# Reading the interface between a minibinder and a CDI immunity protein

The starting design is a 93-residue minibinder that lays its second and third helices against its target, a CDI immunity protein domain-containing protein from Pseudomonadota.

Starting design: FEGLSNEEKKVVLEEKLGEGMELLDEFYDRFKDSPSEEVREKAKKVYDKIAKTFRKNAKYTSNPEGQAVILGGAENLKKMIYEFRDELLEMEQ

Target: MNEYLFENINYENDDEWVLKDFFNSLHLQGKLLYGVDNIIKRCGFVINETYCHYPDLQDIDPEFHFEGIMFGVWEGEKIVPEAIGFKYTKLACEKYLKLHPEDSNKVNEFLEKILS

The two are predicted to dock like this:
């Protein structure tokens, strides 16, 4: 069992706990790098109960008519500004790198794309 | 699956998601009128969450990079439906 990327989440007082759980879920499912790649490309995706959506005003479903980035896990869903979404994507990459130094080339590639 | 065109993969995925949604409907029909309030409430919550996840997957069936993930996700969601069914059957006993 791998360690969590984000530890000691204050579910009562952290308005962004969904994002922390989202990245923890991707990591536990072995899909962190896949998820980060899609976030950088602004492509929505779903992995079991865990999902990330970008706005789509052309979709008939009003669920996709929002601003920002939507993050979801079984326990909750949160729409945040892009800056906040990419902030946590960067943090997740940094924490992932500490646990998986063998992936440093790929992670650093992602970090460069996030900063540009 | 990998030998199919993007359009053929999309059709297969839509069929698999539809099959999962039918299974979810059968799950809900079994429990929506249970004499147990606890079972009815949980069945509704599970139905809503899994139905939402099927709809979200349906948005990306034509995206080549995600098609294999959606196929696996549809199978896992069906497995979750069976697991919840077993749980709710136990709660009724």
């Amino acid at each position: 069992m791998n360690e969590y990327l984000f530890e000691n989440i204050n579910y009562e007082n952290d308005d962004e706990w969904v994002l922390k759980d989202f990245f923890n879920s991707l990591h536990l499912q072995g899909k962190l790098l896949y998820g980060v790649d899609n976030i950088i490309k602004r492509c929505g995706f779903v992995i079991n109960e865990t999902y990330c959506h970008y706005p789509d005003l052309q979709d008939i479903d009003p669920e996709f008519h929002f601003e920002g980035i939507m993050f979801g896990v079984w326990e909750g869903e949160k729409i945040v500004p892009e800056a906040i979404g990419f902030k946590y994507t960067k943090l997740a990459c940094e924490k992932y790198l500490k646990l998986h130094p063998e992936d440093s080339n790929k992670v650093n590639e992602f970090l460069e794309k996030i900063l540009s | 699956f990998e030998g199919l065109s993007n359009e053929e993969k999309k059709v297969v995925l839509e069929e698999k998601l539809g099959e999962g949604m039918e299974l979810l409907d059968e799950f809900y029909d079994r429990f929506k009128d249970s004499p147990s309030e606890e079972v009815r409430e949980k069945a509704k919550k599970v139905y809503d969450k899994i139905a939402k996840t099927f709809r979200k997957n349906a948005k990306y069936t034509s995206n080549p990079e995600g098609q294999a993930v959606i196929l696996g996700g549809a199978e896992n969601l069906k497995k979750m439906i069976y697991e919840f069914r077993d749980e709710l059957l136990e709660m009724e006993q």

Binder helix 2 crosses the target's strands at V46, Y51 and H53 and reaches an acidic loop carrying D56, D59 and E63. Helix 3 meets target Y34, K41 and N48, and both helices touch target W74. Nothing here was measured: all structures and effects on binding are computed. Each step mutates the current lead, the best design so far.

## Helix 2, the acidic loop and target W74

Step 1 combines K52T and K59S. Binder K52 hydrogen-bonds to target Y51 and pairs with E77, while binder K59 pairs with target D56 and D59 and rests on F64. The variant's predicted affinity, set against the starting design, comes out behind. It cannot be placed reliably on the target, so lost charge pairing is only a plausible cause.

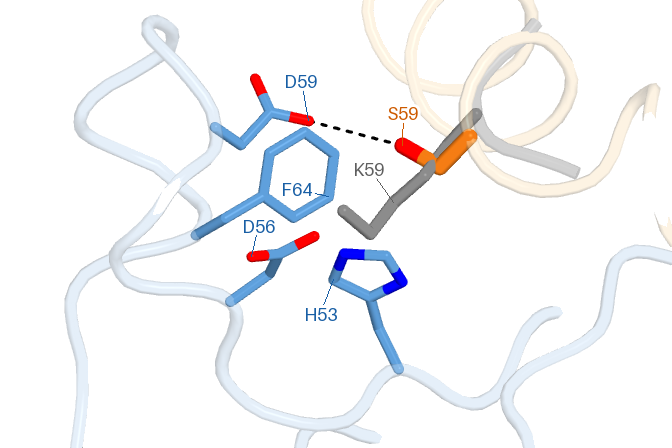
K59S near target H53, D56, D59 and F64, with the old side chain gray, the new one orange and the target's residues blue. Here and below, any dashes link polar atoms that lie close in one sampled model; the text follows the consensus of the predictions, so the two can differ.

Step 2 builds K49I, replacing a lysine that lies against target W74 and hydrogen-bonds to its backbone. The variant is predicted to be neither stronger nor weaker. Isoleucine still touches W74, and its nonpolar surface may offset the lost bond.

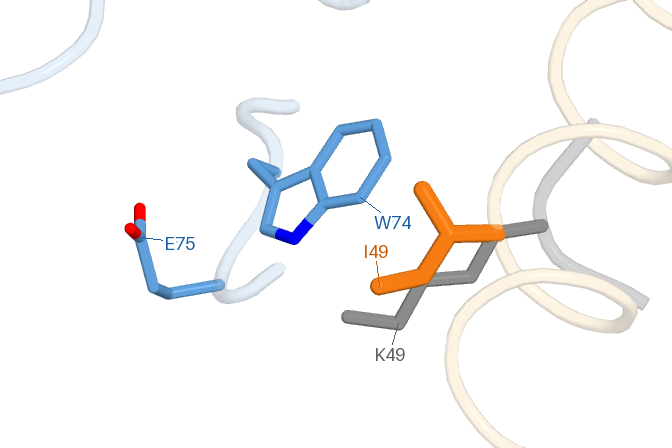
K49I beside target W74 and E75.

Step 3 joins K52R, at the lysine bound to target Y51 and E77, with M80Q, at a methionine touching target W74. Where these mutations are made, modelled affinity is preserved. Arginine keeps both partners and adds target E63, while glutamine trades W74 for a hydrogen bond to target E49. Gains and losses may cancel.

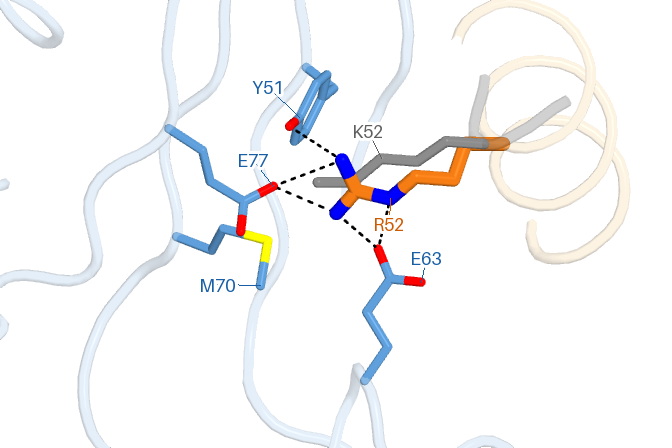
K52R among target Y51, E63, M70 and E77.

Step 4, K49Y with F84A, changes two side chains that lean on target W74. The pair is expected to leave the binder less able to bind. No dependable bound structure emerges. Alanine may leave the tryptophan poorly covered, but the two effects cannot be separated.

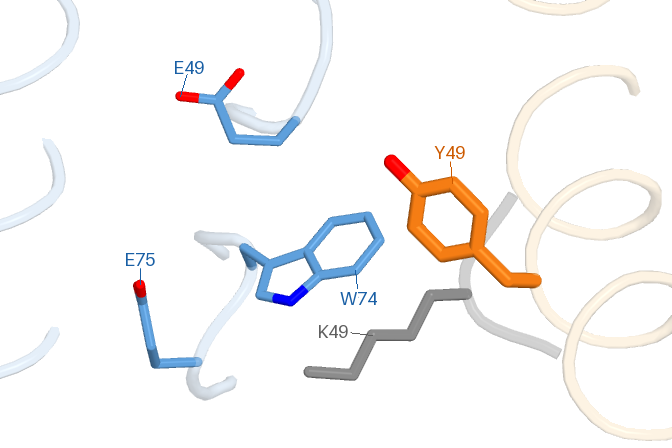
K49Y near target E49, W74 and E75.

## Helix 2 across the target's strands

Step 5 couples K52T with K56R. Binder K52 holds target Y51 and E77; binder K56 lies over target Y51 and H53, hydrogen-bonds to H53 and pairs with E63. Predicted affinity comes out even with the current lead. Threonine makes no lasting contact, but arginine stays over both rings and pairs with E63 and E77, perhaps standing in for the missing lysine.

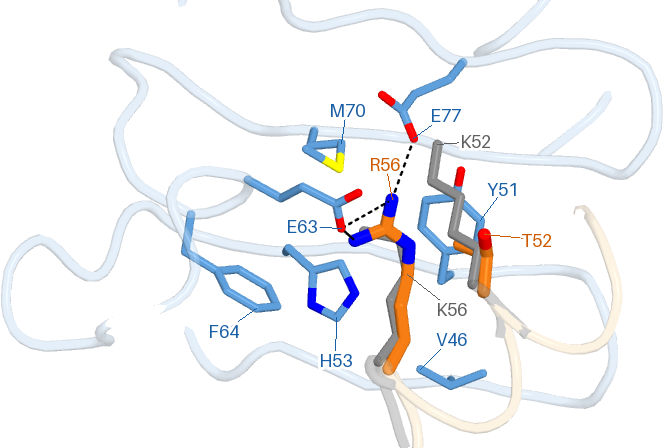
K56R and K52T facing target Y51, H53, E63 and E77.

Step 6 builds K56M and K59R, replacing the lysines paired with target E63 and with target D56 and D59, respectively. The modelled binder is no stronger and no weaker. Arginine retains the contacts of K59. Methionine touches target H53 and F64, while binder K52 picks up E63, which may cushion the loss of charge.

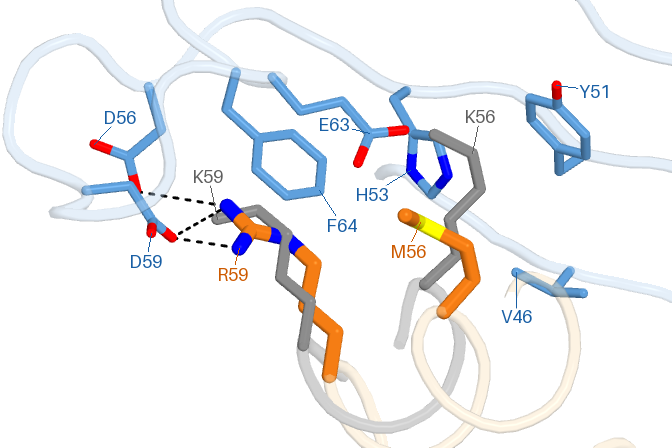
K56M and K59R with target H53, D56, D59, E63 and F64.

Step 7 introduces K49F and Y60Q. Binder K49 contacts target W74, and binder Y60 covers target G44, F45, V46 and H53, hydrogen-bonding to the histidine. With both mutations, computed affinity slips. The bound arrangement is uncertain. Glutamine probably cannot replace the tyrosine's broad ring, although K49F may share the blame.

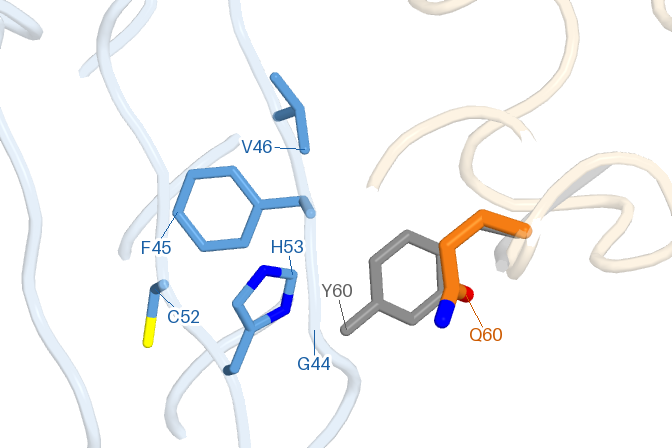
Y60Q, laid onto the earlier design's pose, near target G44, F45, V46 and H53.

Step 8 makes K56Y, at the lysine that spans target Y51 and H53 and pairs with E63. It is predicted to leave the binder far better able to bind. Tyrosine nestles against target Y51, H53, E63 and F64, and binder K52 now also leans on Y51. Filling this largely aromatic patch with a ring seems worth more than the salt bridge. This variant replaces the starting design as the current lead.

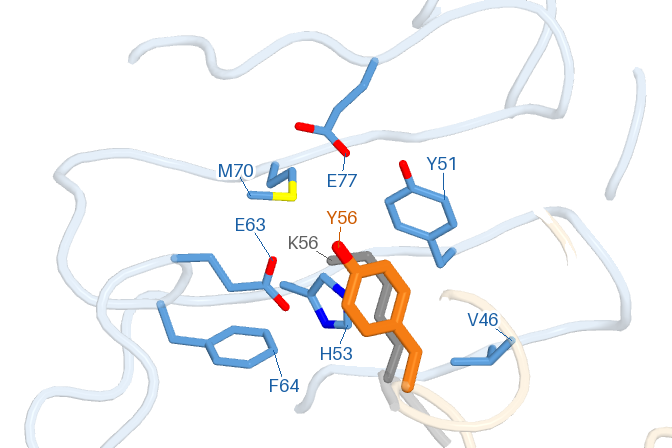
K56Y among target Y51, H53, E63 and F64.

Step 9 combines T53N and R55N. Binder T53 only grazes target V46, N48 and E49, whereas binder R55 forms a salt bridge with target E63. Against the current lead, predicted affinity comes out behind. N53 reaches target E49, but N55 has no steady partner. Losing a long, positive side chain beside the acidic loop is a likely contributor, though it is not tested alone.

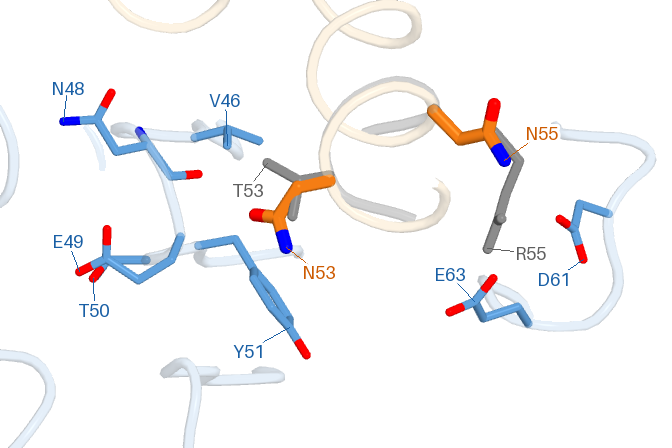
T53N and R55N near target N48, E49, D61 and E63.

## Helix 3 and its neighbours on helix 2

Step 10 pairs K49I, at the lysine against target W74, with G72E, at a helix 3 glycine lacking any stable target contact. Where both are made, predicted affinity climbs. Isoleucine stays on W74, and glutamate forms a salt bridge with target K31. Since K49I alone was neutral in the starting design, the new charge pair is the likelier cause. Both mutations are carried forward.

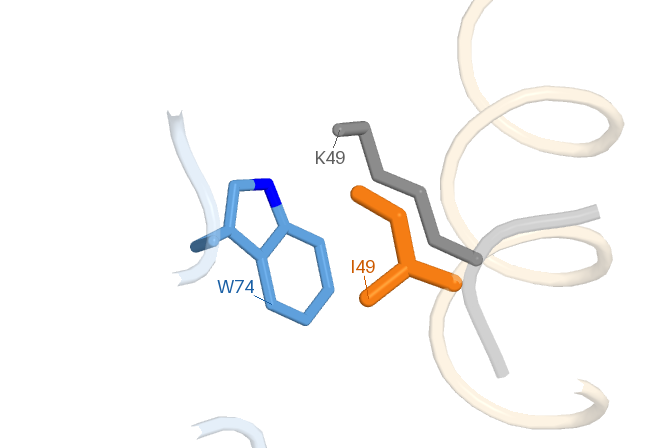
K49I beside target W74.

Step 11 makes T53L and Y56R. In the current lead, binder T53 touches target N48, and binder Y56 sits in the aromatic patch with a hydrogen bond to target E63. The variant is expected to bind less well. Leucine meets target E49, Y51 and W74; arginine keeps the aromatic neighbours and pairs with target E63 and E77. Binder L77 loses target N48. The new contacts may not repay the loss of the ring, though leucine could also be a burden.

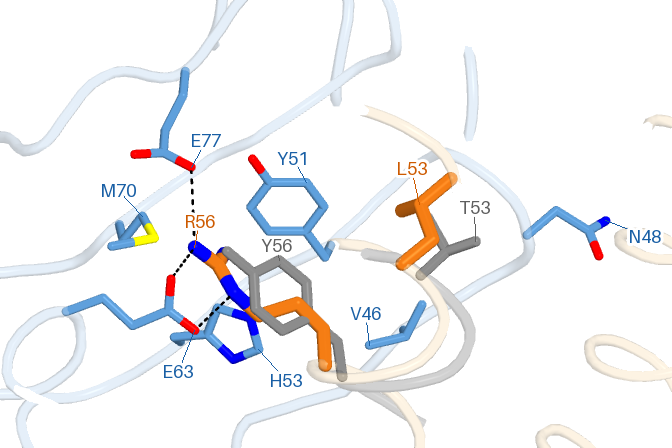
Y56R and T53L with target N48, Y51, H53, E63 and E77.

Step 12 combines K45Q and G73D. Binder K45 just brushes target W74, as binder G73 does target N48. Modelled affinity comes out ahead of the current lead. Glutamine remains peripheral, while aspartate settles against target I47 and N48 and hydrogen-bonds to the N48 backbone. These contacts suggest a reason for the gain, but neither mutation is isolated. Both enter the current lead.

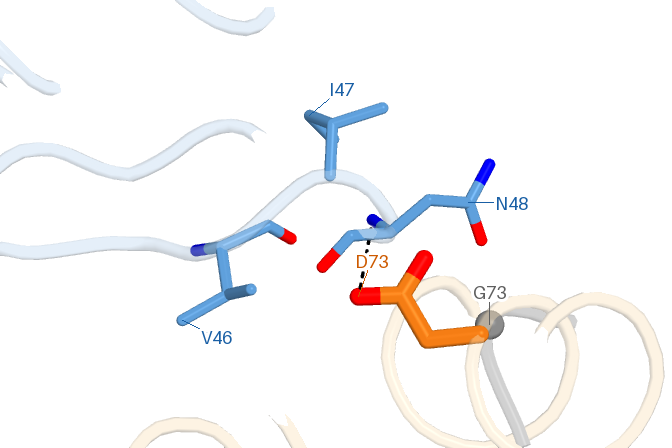
G73D beside target V46, I47 and N48.

Step 13 builds G66T on that lead, at a glycine in faint contact with target Y34. The variant is computed to be neither stronger nor weaker. Threonine skims target Y34, N38, G44 and F45, apparently too lightly to matter, and is not kept.

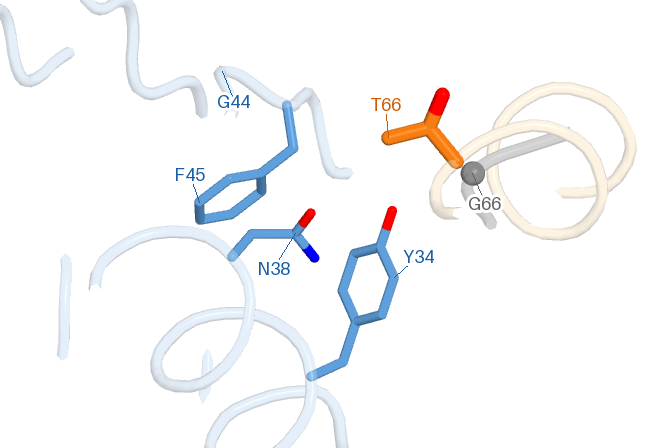
G66T near target Y34, N38, G44 and F45.

## Around target N48 and Y51

Step 14 makes Y56M, replacing the ring that contacts target Y51, H53, E63 and F64. Here predicted affinity slips. Methionine retains only Y51 and H53. Binder V46, K52 and T53 also lose their packing against the target, although K52 gains a salt bridge to target E77. The rigid ring seems to fill this site, and seat its neighbours, better than a flexible chain.

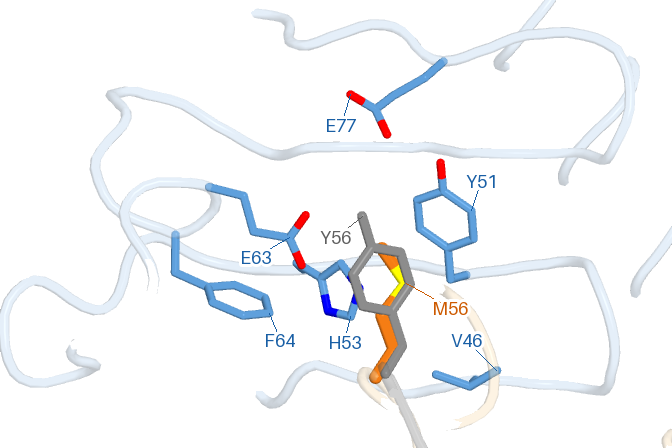
Y56M among target Y51, H53, E63 and F64.

Step 15 joins I49V, at the isoleucine on target W74, with D73N, at the aspartate against target I47 and N48. The binder is expected to be just as able to bind. Valine still reaches W74, and asparagine touches I47 and hydrogen-bonds to the target backbone at V46 and N48, while binder T53 loses N48. A negative charge at position 73 therefore looks dispensable. The current lead is unchanged.

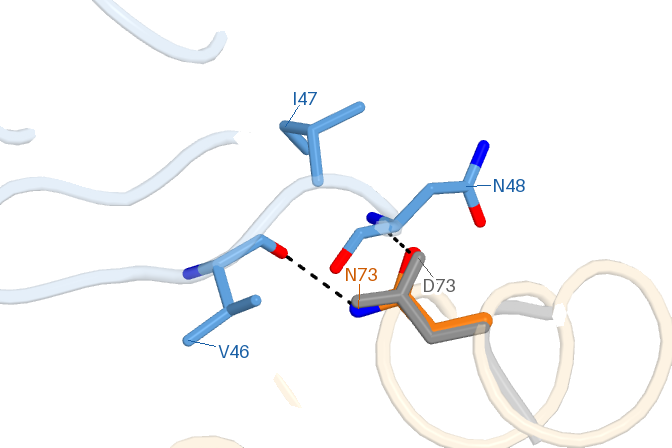
D73N beside target V46, I47 and N48.

Step 16 makes K52F, at a lysine that now both rests on target Y51 and hydrogen-bonds to it. Predicted affinity, set against the current lead, comes out behind. Phenylalanine touches Y51 without the bond, and binder T53 loses target N48 and E49. This region, near target E77, may prefer a positive, hydrogen-bonding group, which R56 could have supplied when K52 was replaced in step 5.

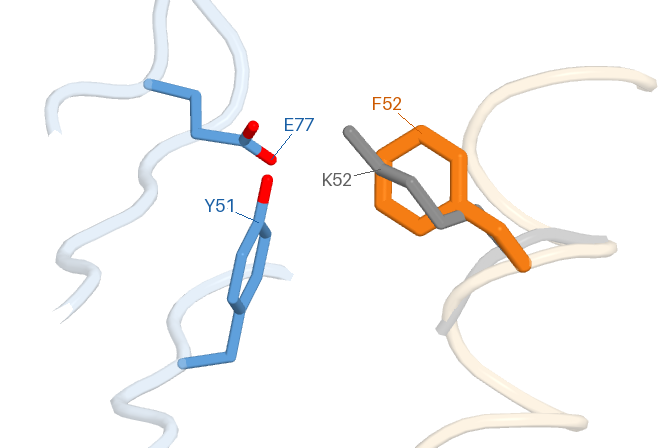
K52F beside target Y51 and E77.

## The whole interface

The best design carries K45Q, K49I, K56Y, G72E and G73D. It is predicted to bind far better than the starting design, and its interface is modelled with confidence.

Final design: FEGLSNEEKKVVLEEKLGEGMELLDEFYDRFKDSPSEEVREKAKQVYDIIAKTFRYNAKYTSNPEGQAVILEDAENLKKMIYEFRDELLEMEQ

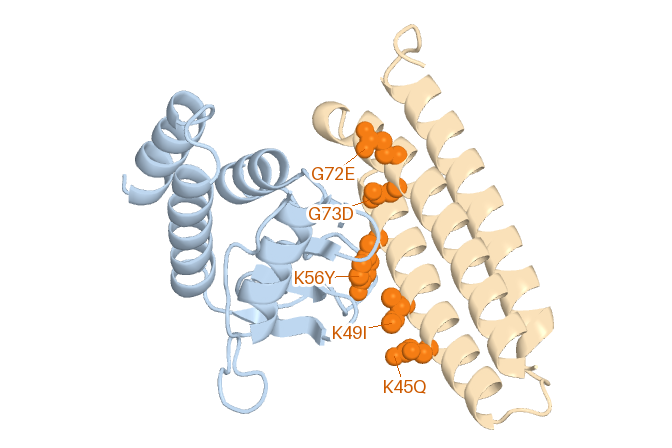
The final complex, with the target pale blue, the binder pale orange and side chains that differ from the start as orange spheres.

At the centre, the predictions favor tyrosine at binder position 56, against target Y51, H53 and F64, with binder Y60 retained alongside. Around target W74 they favor nonpolar cover from binder V46, I50, M80 and F84, while position 49 tolerates lysine, isoleucine or valine.

Around this core, they favor long, positive side chains at binder positions 52, 55 and 59, facing target Y51 and the acidic loop. On helix 3, they point to glutamate at 72 for target K31, and aspartate or asparagine at 73 for the target backbone at N48.

The clearest things to avoid are a flexible chain in place of Y56 and phenylalanine at 52. Shrinking binder R55, K59, Y60 or F84 also accompanies weaker predicted binding, though each is tested only alongside another mutation.